The target is a helix-turn-helix conjugative transposon-like domain-containing protein from Brevibacillus: MKLLPLVTRAQGNDDNALIEIFKMFEPKIQKSLRVIKRHDMKEDYKQEVYLRIIKAVRKYDLENVPDFIQYITSKK

The starting antibody Fv, numbered sequentially along each chain, is: VH: EVQLVESGGGLVQPGGSLKLSCAASGFTFSRSWIHWVRQASGKGLEWVGRIKPKANNYATAYAASMRGRLTISRDDSKNTAFLQMNSLKSDDTAMYYCVIGVPTFAQQWGQGTLVTVSS VL: DIVMTQSPLSLSVTPGEPASISCRSSQSLLAGFGFNFLEWYLQKPGQSPQPLIYLNSLRFSGVPDRFSGSGSGTDFTLKIIRVEAEDAGTYYCMQKYEDPNTFGQGTRLEIK

This is the structural model for those sequences.
Amino acid sequence: MKLLPLVTRAQGNDDNALIEIFKMFEPKIQKSLRVIKRHDMKEDYKQEVYLRIIKAVRKYDLENVPDFIQYITSKK
Amino acid sequence: EVQLVESGGGLVQPGGSLKLSCAASGFTFSRSWIHWVRQASGKGLEWVGRIKPKANNYATAYAASMRGRLTISRDDSKNTAFLQMNSLKSDDTAMYYCVIGVPTFAQQWGQGTLVTVSS
Amino acid sequence: DIVMTQSPLSLSVTPGEPASISCRSSQSLLAGFGFNFLEWYLQKPGQSPQPLIYLNSLRFSGVPDRFSGSGSGTDFTLKIIRVEAEDAGTYYCMQKYEDPNTFGQGTRLEIK
Repeated sequence: MKLLPLVTRAQGNDDNALIEIFKMFEPKIQKSLRVIKRHDMKEDYKQEVYLRIIKAVRKYDLENVPDFIQYITSKK
Repeated sequence: EVQLVESGGGLVQPGGSLKLSCAASGFTFSRSWIHWVRQASGKGLEWVGRIKPKANNYATAYAASMRGRLTISRDDSKNTAFLQMNSLKSDDTAMYYCVIGVPTFAQQWGQGTLVTVSS
Repeated sequence: DIVMTQSPLSLSVTPGEPASISCRSSQSLLAGFGFNFLEWYLQKPGQSPQPLIYLNSLRFSGVPDRFSGSGSGTDFTLKIIRVEAEDAGTYYCMQKYEDPNTFGQGTRLEIK
């Protein structure tokens, strides 16, 4: 599934598209979780990542497509 | 500024037809899902149907009680959605709202247009 | 069709006190990742409904943080931490899990 079409749909209030975006990031999330030893900190990390994805989808300018992945993964 | 204005309501006899319009401005209409919701006087909300944007092939869905009597359509060039209602019954009397998802995870409801079906 | 059942059907709350409204679905609304396909709306007297919560736990833009959604699967709760006079009206839950989308019957909140 391509990311940009999903972002466009999610911006239009398509919650299934938002859930599909979460699925696309799941491998990257699981990789990052390997360095976190405590279960409660893993859940906090996941929640923060999902909130970051939502914020990024909300504010993403579709003209700036190449930066969406970078925007999501940035620690800014 | 985001605005939604429904129109086309009015008094109609049982068995009649009516076409409602929902005119939108202030956002990218062509990417939004568009829903119709109705509310009879003193009653709760009832979902009527929806139409998806071009990216989802304009797919429609309708409440079971309305299936076969409704057509939802949209004209993205005019930022307008439509609800065609046929074979109207007295229990279709209600305020009809259009509901549109706006980018930035906002949702806009119009003020509604009243449909009265009276014998 | 998924049946949505709200309780109570009405309640009266003193300003500054909490309020809770329950919504139950006839089948699971799980979307995964801790989210559920459920929305909450408020209809103030004489007004169109306004959105509050989506995916059961996320606030729509501009919604005060005193509103929160909780629960999962078939059992959901809308909470208002400190009720204000402007919160008066009828609250509806709606499932977005499948077509046709369906609403609960509504809960009227009055402010004492």

Every structure and binding outcome here is a prediction, with no measurement behind it.

True or false: heavy P103N would outperform the starting design in binding the target. True, by prediction, and it is carried forward. Proline in CDR-H3 only grazes target Gln11. Asparagine lies against target Arg58 and hydrogen-bonds to its backbone, while its own backbone bonds to target Asn13. Proline has neither a polar side chain nor a backbone NH, which may explain the gain.

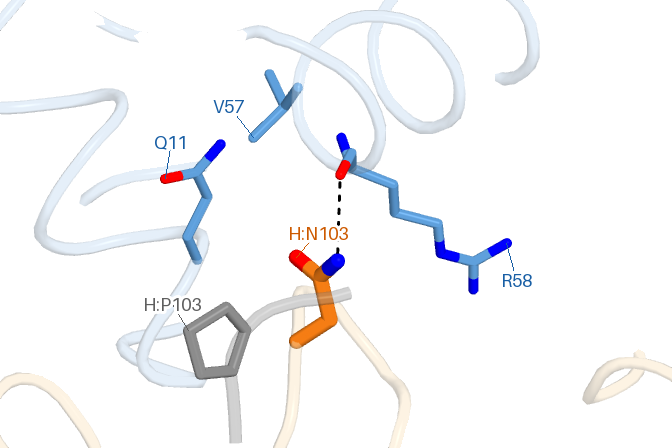
Heavy P103N near target Gln11, Val57 and Arg58, with the old side chain gray, the new one orange and the target's residues blue. The close-ups each come from a single predicted structure, whose polar contacts are dashed; the description keeps to bonds found in a majority of the models.

Assuming heavy W33L were built, would it beat the best design so far? Probably not; its predicted binding falls short. CDR-H1 leucine keeps tryptophan's backbone bond to target Gly12 and contact with Asp14, but misses Asn13. Heavy Asn103 and Thr104 also lose hydrogen bonds to the target's backbone, so the cost may lie in neighboring CDR-H3.

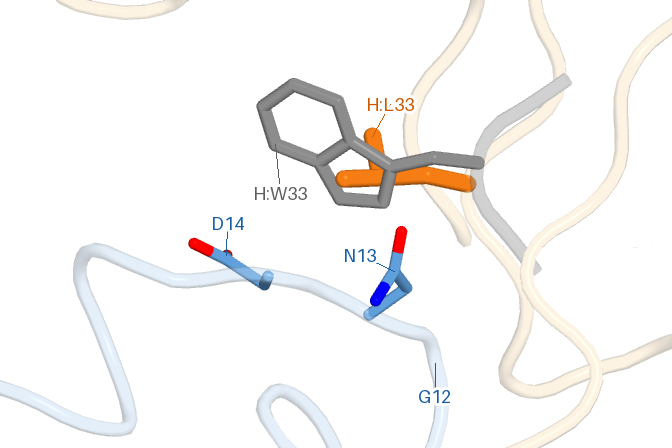
Heavy W33L with target Gly12, Asn13 and Asp14.

How does light K96R rate: better binder, worse binder or equivalent? Much worse, as modelled. This CDR-L3 lysine forms a salt bridge with target Asp15, and with arginine the complex cannot be placed reliably. The charge is preserved, so the bulkier guanidinium group may be the difficulty.

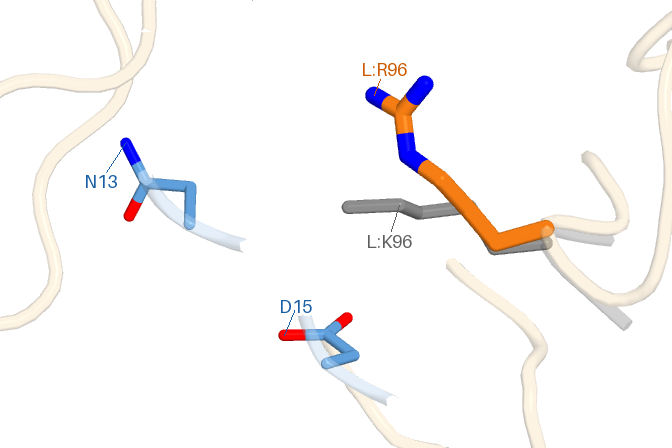
Light K96R with target Asn13 and Asp15.

Do heavy N103L, heavy F105I and light F33Y together weaken binding? Yes, greatly, in the prediction. The pose shifts, and heavy Leu103 trades asparagine's hydrogen bonds for nonpolar contact with target Ala10, Ile54 and Val57. Heavy Ile105 keeps only target Ile54. In CDR-L1, light Tyr33 still meets target Lys23 and Glu26 but leaves Ile19, Phe22 and Tyr50. No single mutation can be blamed.

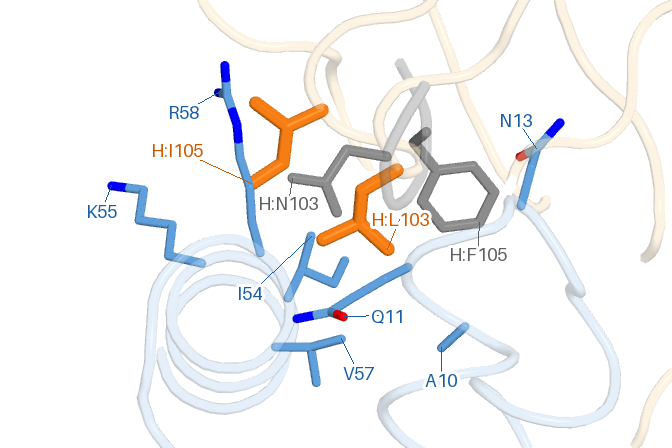
Heavy N103L and F105I with target residues including Ala10, Asn13, Ile54, Val57 and Arg58.

Are heavy N103G, light F37Q and light E39Q tolerated without loss of affinity? No, predicted affinity drops sharply, and no dependable pose emerges. Replacing light Glu39 removes a like charge near target Asp15, which should help in principle. But the design also gives up heavy Asn103's side chain and light Phe37's ring against target Asp15 and Ile19, and these effects cannot be separated.

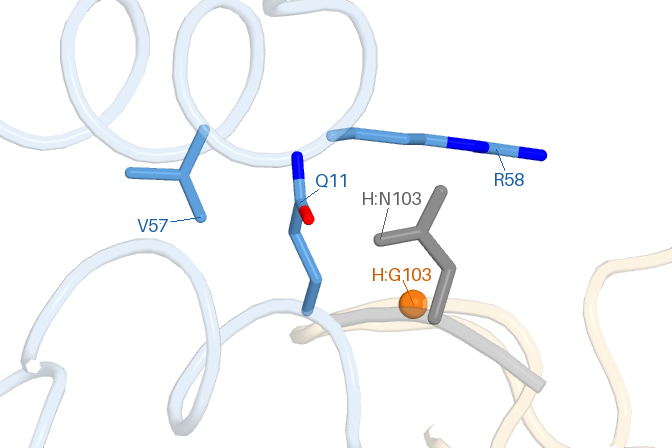
Heavy N103G with target Gln11, Val57 and Arg58.

True or false: heavy S32R, heavy F105D and light F37L together would outperform the best design so far. False; the computed result is roughly a tie, and they are set aside. Heavy Arg32 reaches target Gln11 and Gly12, where serine only brushes Gly12. Heavy Asp105 forms a salt bridge with target Arg58, while light Leu37 keeps target Asp15 but loses Ile19. Gains and losses may be cancelling.

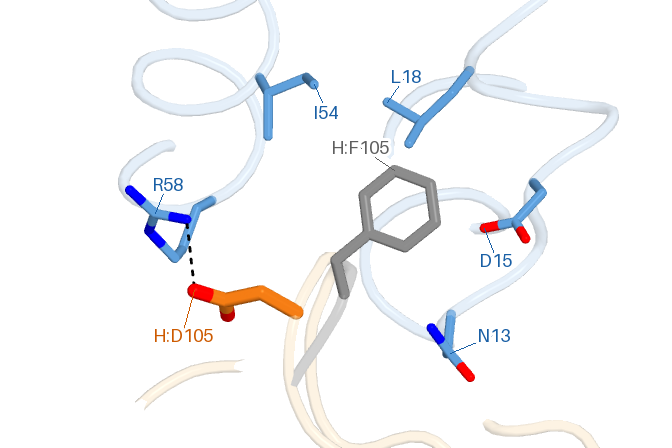
Heavy F105D with target Asn13, Asp15, Leu18, Ile54 and Arg58.

If heavy F105D were built alone, would it beat the best design so far? Most likely, yes; predicted binding improves, and the mutation stays. Phenylalanine's contacts with target Asp15, Leu18 and Ile54 give way to the salt bridge with Arg58, and heavy Thr104 settles against target Ala10 and Val57. By inference, the other two mutations in the previous design jointly offset this benefit.

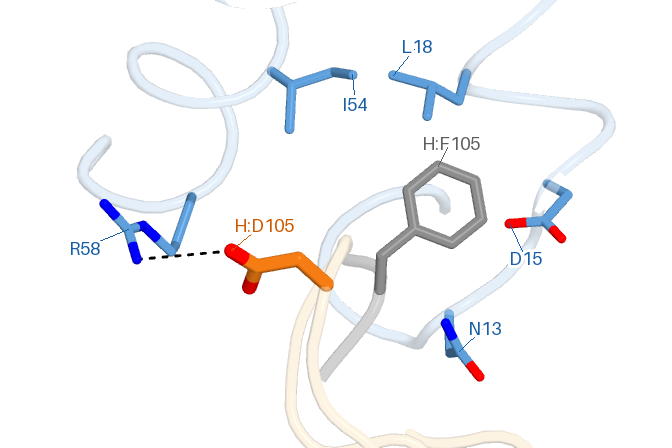
Heavy F105D alone with target Asn13, Asp15, Leu18, Ile54 and Arg58.

Taken together, are light F33N, F37D and Y54T better, worse or equivalent? Far worse, by prediction. Light Asn33 hydrogen-bonds to target Tyr50 and still touches Lys23, but abandons Ile19, Phe22 and Glu26. Light Asp37 loses target Asn16 and Ile19 and puts a negative charge beside Asp15. Framework position 54 hardly touches the target either way. Lost hydrophobic cover and charge repulsion are both plausible causes.

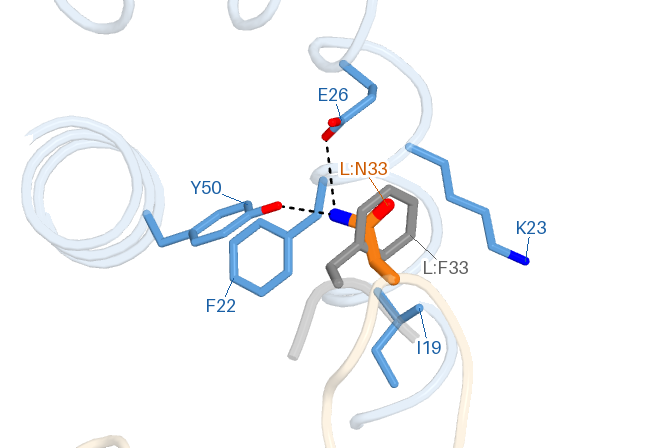
Light F33N with target Ile19, Phe22, Lys23, Glu26 and Tyr50.

Does light Y97F make this a weaker binder? No, modelled binding is about unchanged, and tyrosine stays. Neither ring at this CDR-L3 position holds a lasting contact with the target, so the hydroxyl probably has little to offer.

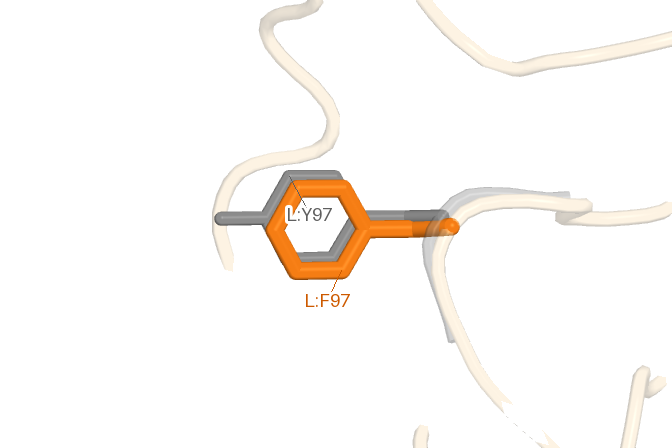
Light Y97F, with no target residue close enough to draw.

Is light L55R tolerated without loss of affinity? No, the predicted loss is large. This CDR-L2 leucine rests against target Asp15, so arginine might seem a natural partner, yet no trustworthy complex results. The contacts do not explain why, though a long charged side chain may simply not fit.

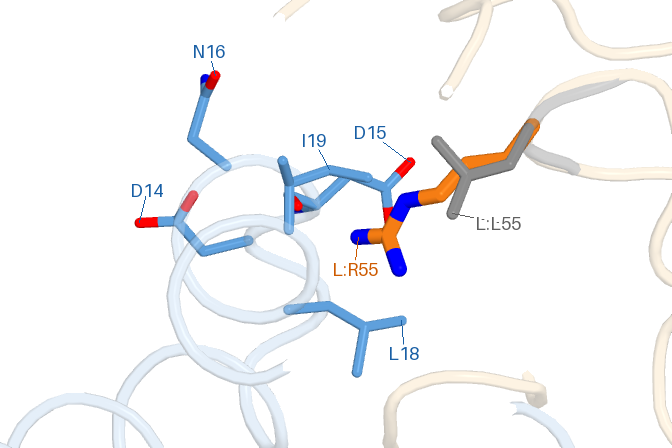
Light L55R laid onto the earlier design's pose, with target Asp14, Asp15, Asn16, Leu18 and Ile19.

True or false: light F37Y would outperform the best design so far. False; they are predicted to be about even, and phenylalanine stays. Tyrosine keeps the ring's contacts with target Asp15, Asn16 and Ile19 and adds a hydrogen bond to Asn16. That bond may merely repay the cost of taking the hydroxyl out of water.

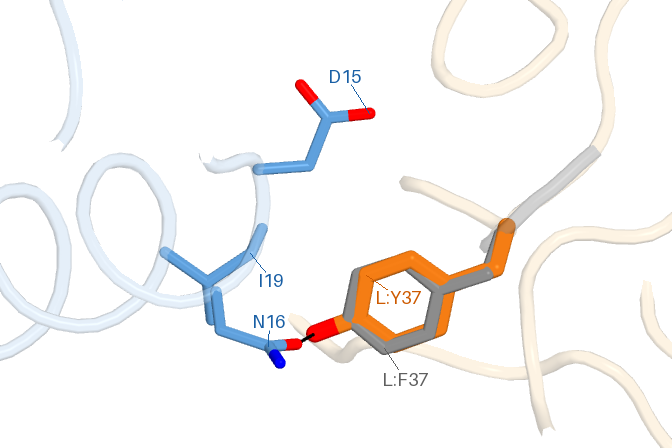
Light F37Y with target Asp15, Asn16 and Ile19.

Would a design with heavy S32G, W33L and D105N beat the best design so far? Most likely, yes; it is predicted to bind better, and all three are kept. Heavy Gly32, like serine, only skims target Gly12. Heavy Leu33 retains the backbone bond to that glycine but loses target Asp14. Heavy Asn105 lies against target Arg58 without the salt bridge, and heavy Thr104 now meets that arginine too. W33L alone hurt earlier, so context seems to matter, but no one mutation earns the credit.

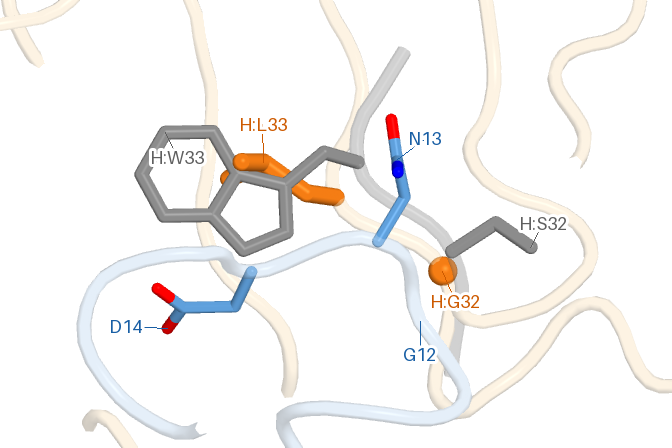
Heavy W33L and S32G with target Gly12, Asn13 and Asp14.

Is heavy G101Q a better, worse or equivalent binder? Much worse, as computed. This CDR-H3 glycine sits at the edge of contact with target Gly12 and Asn13, and glutamine leaves no credible pose. There may be no room for its side chain, or the loop may need glycine's flexibility.

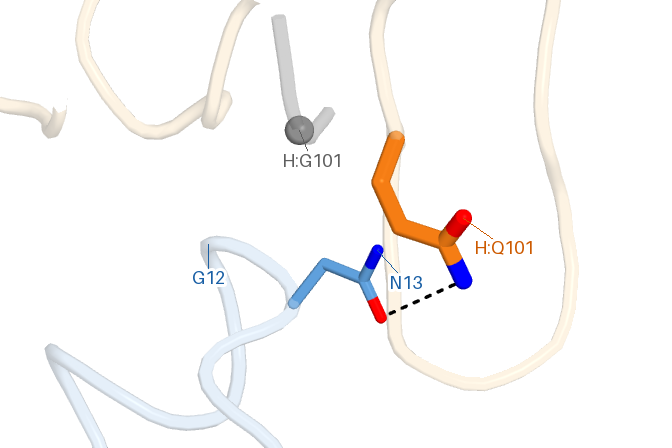
Heavy G101Q with target Gly12 and Asn13.

Does heavy N103K weaken binding? Yes, in the prediction. Lysine keeps the backbone bond to target Gln11 that asparagine now makes, and still touches Arg58. However, the hydrogen bonds to target Asn13 and the Arg58 backbone disappear, which probably accounts for the decline.

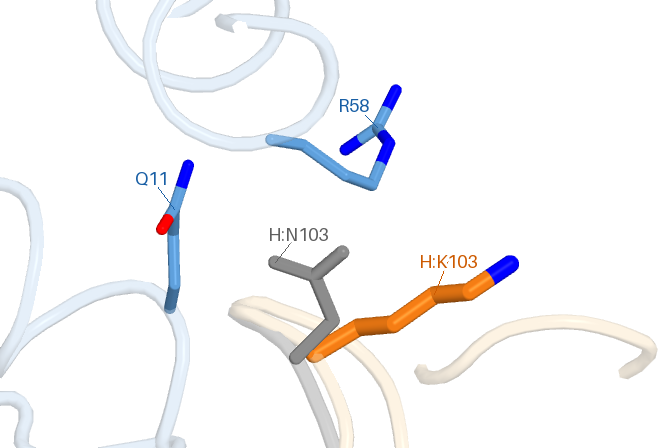
Heavy N103K with target Gln11 and Arg58.

Is heavy N103F tolerated without loss of affinity? No, predicted affinity falls steeply. Phenylalanine keeps and loses the same contacts as lysine. In addition, heavy Thr104 leaves target Ala10 and heavy Gln107 loses its bond to target Asn13, although heavy Ala106 gains one. The ring seems to disturb the surrounding loop.

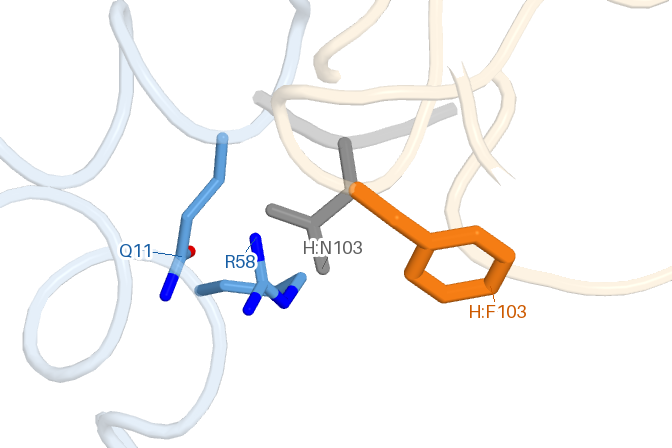
Heavy N103F with target Gln11 and Arg58.

True or false: heavy N103R would outperform the best design so far. False; it is expected to bind less well. Only the backbone bond to target Gln11 survives. Arginine is rich in hydrogen-bond donors, so asparagine's advantage seems to lie in being short as well as polar.

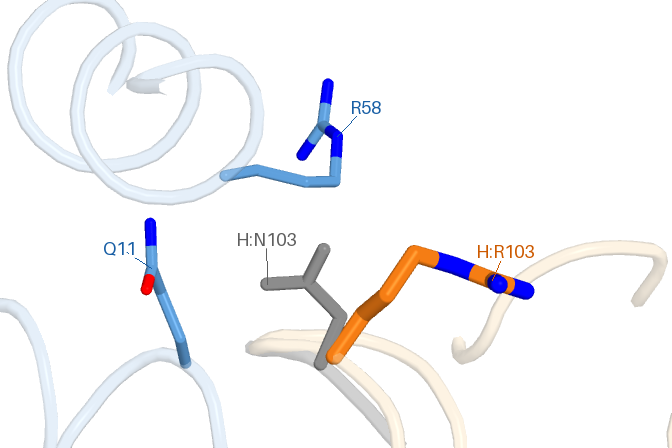
Heavy N103R with target Gln11 and Arg58.

The best design overall carries heavy S32G, W33L, P103N and F105N, with the light chain unchanged. It is predicted to bind far better than the start, with moderate confidence in the modelled interface: VH: EVQLVESGGGLVQPGGSLKLSCAASGFTFSRGLIHWVRQASGKGLEWVGRIKPKANNYATAYAASMRGRLTISRDDSKNTAFLQMNSLKSDDTAMYYCVIGVNTNAQQWGQGTLVTVSS VL: DIVMTQSPLSLSVTPGEPASISCRSSQSLLAGFGFNFLEWYLQKPGQSPQPLIYLNSLRFSGVPDRFSGSGSGTDFTLKIIRVEAEDAGTYYCMQKYEDPNTFGQGTRLEIK

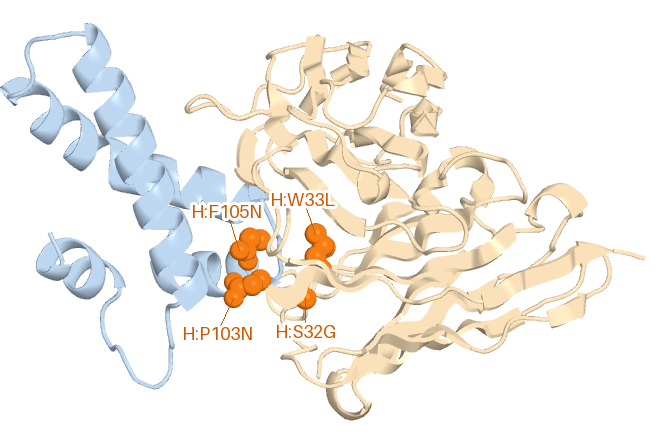
The final complex, with the target pale blue, the binder pale orange and side chains that differ from the start as orange spheres.

So what does this target want? Around its Gln11, Gly12, Asn13 and Arg58, the predictions favor compact residues and hydrogen bonds, many involving backbone. That means asparagine at heavy 103 and glycine at heavy 101, with heavy Thr104 against target Ala10, Leu18, Val57 and Arg58. At heavy 105, aspartate beats phenylalanine, and asparagine serves alongside heavy Gly32 and Leu33, so a salt bridge appears optional.

Over target Ile19, Phe22 and Tyr50, the favored designs keep the aromatic rings at light 33, 35 and 37, with tyrosine acceptable at 37. Near target Asp15, they keep light Lys96 and Leu55. The predictions argue against arginine at either position, long or bulky residues at heavy 101 and 103, and trading the light chain's rings for small polar or acidic side chains, though that last change appears only in combinations.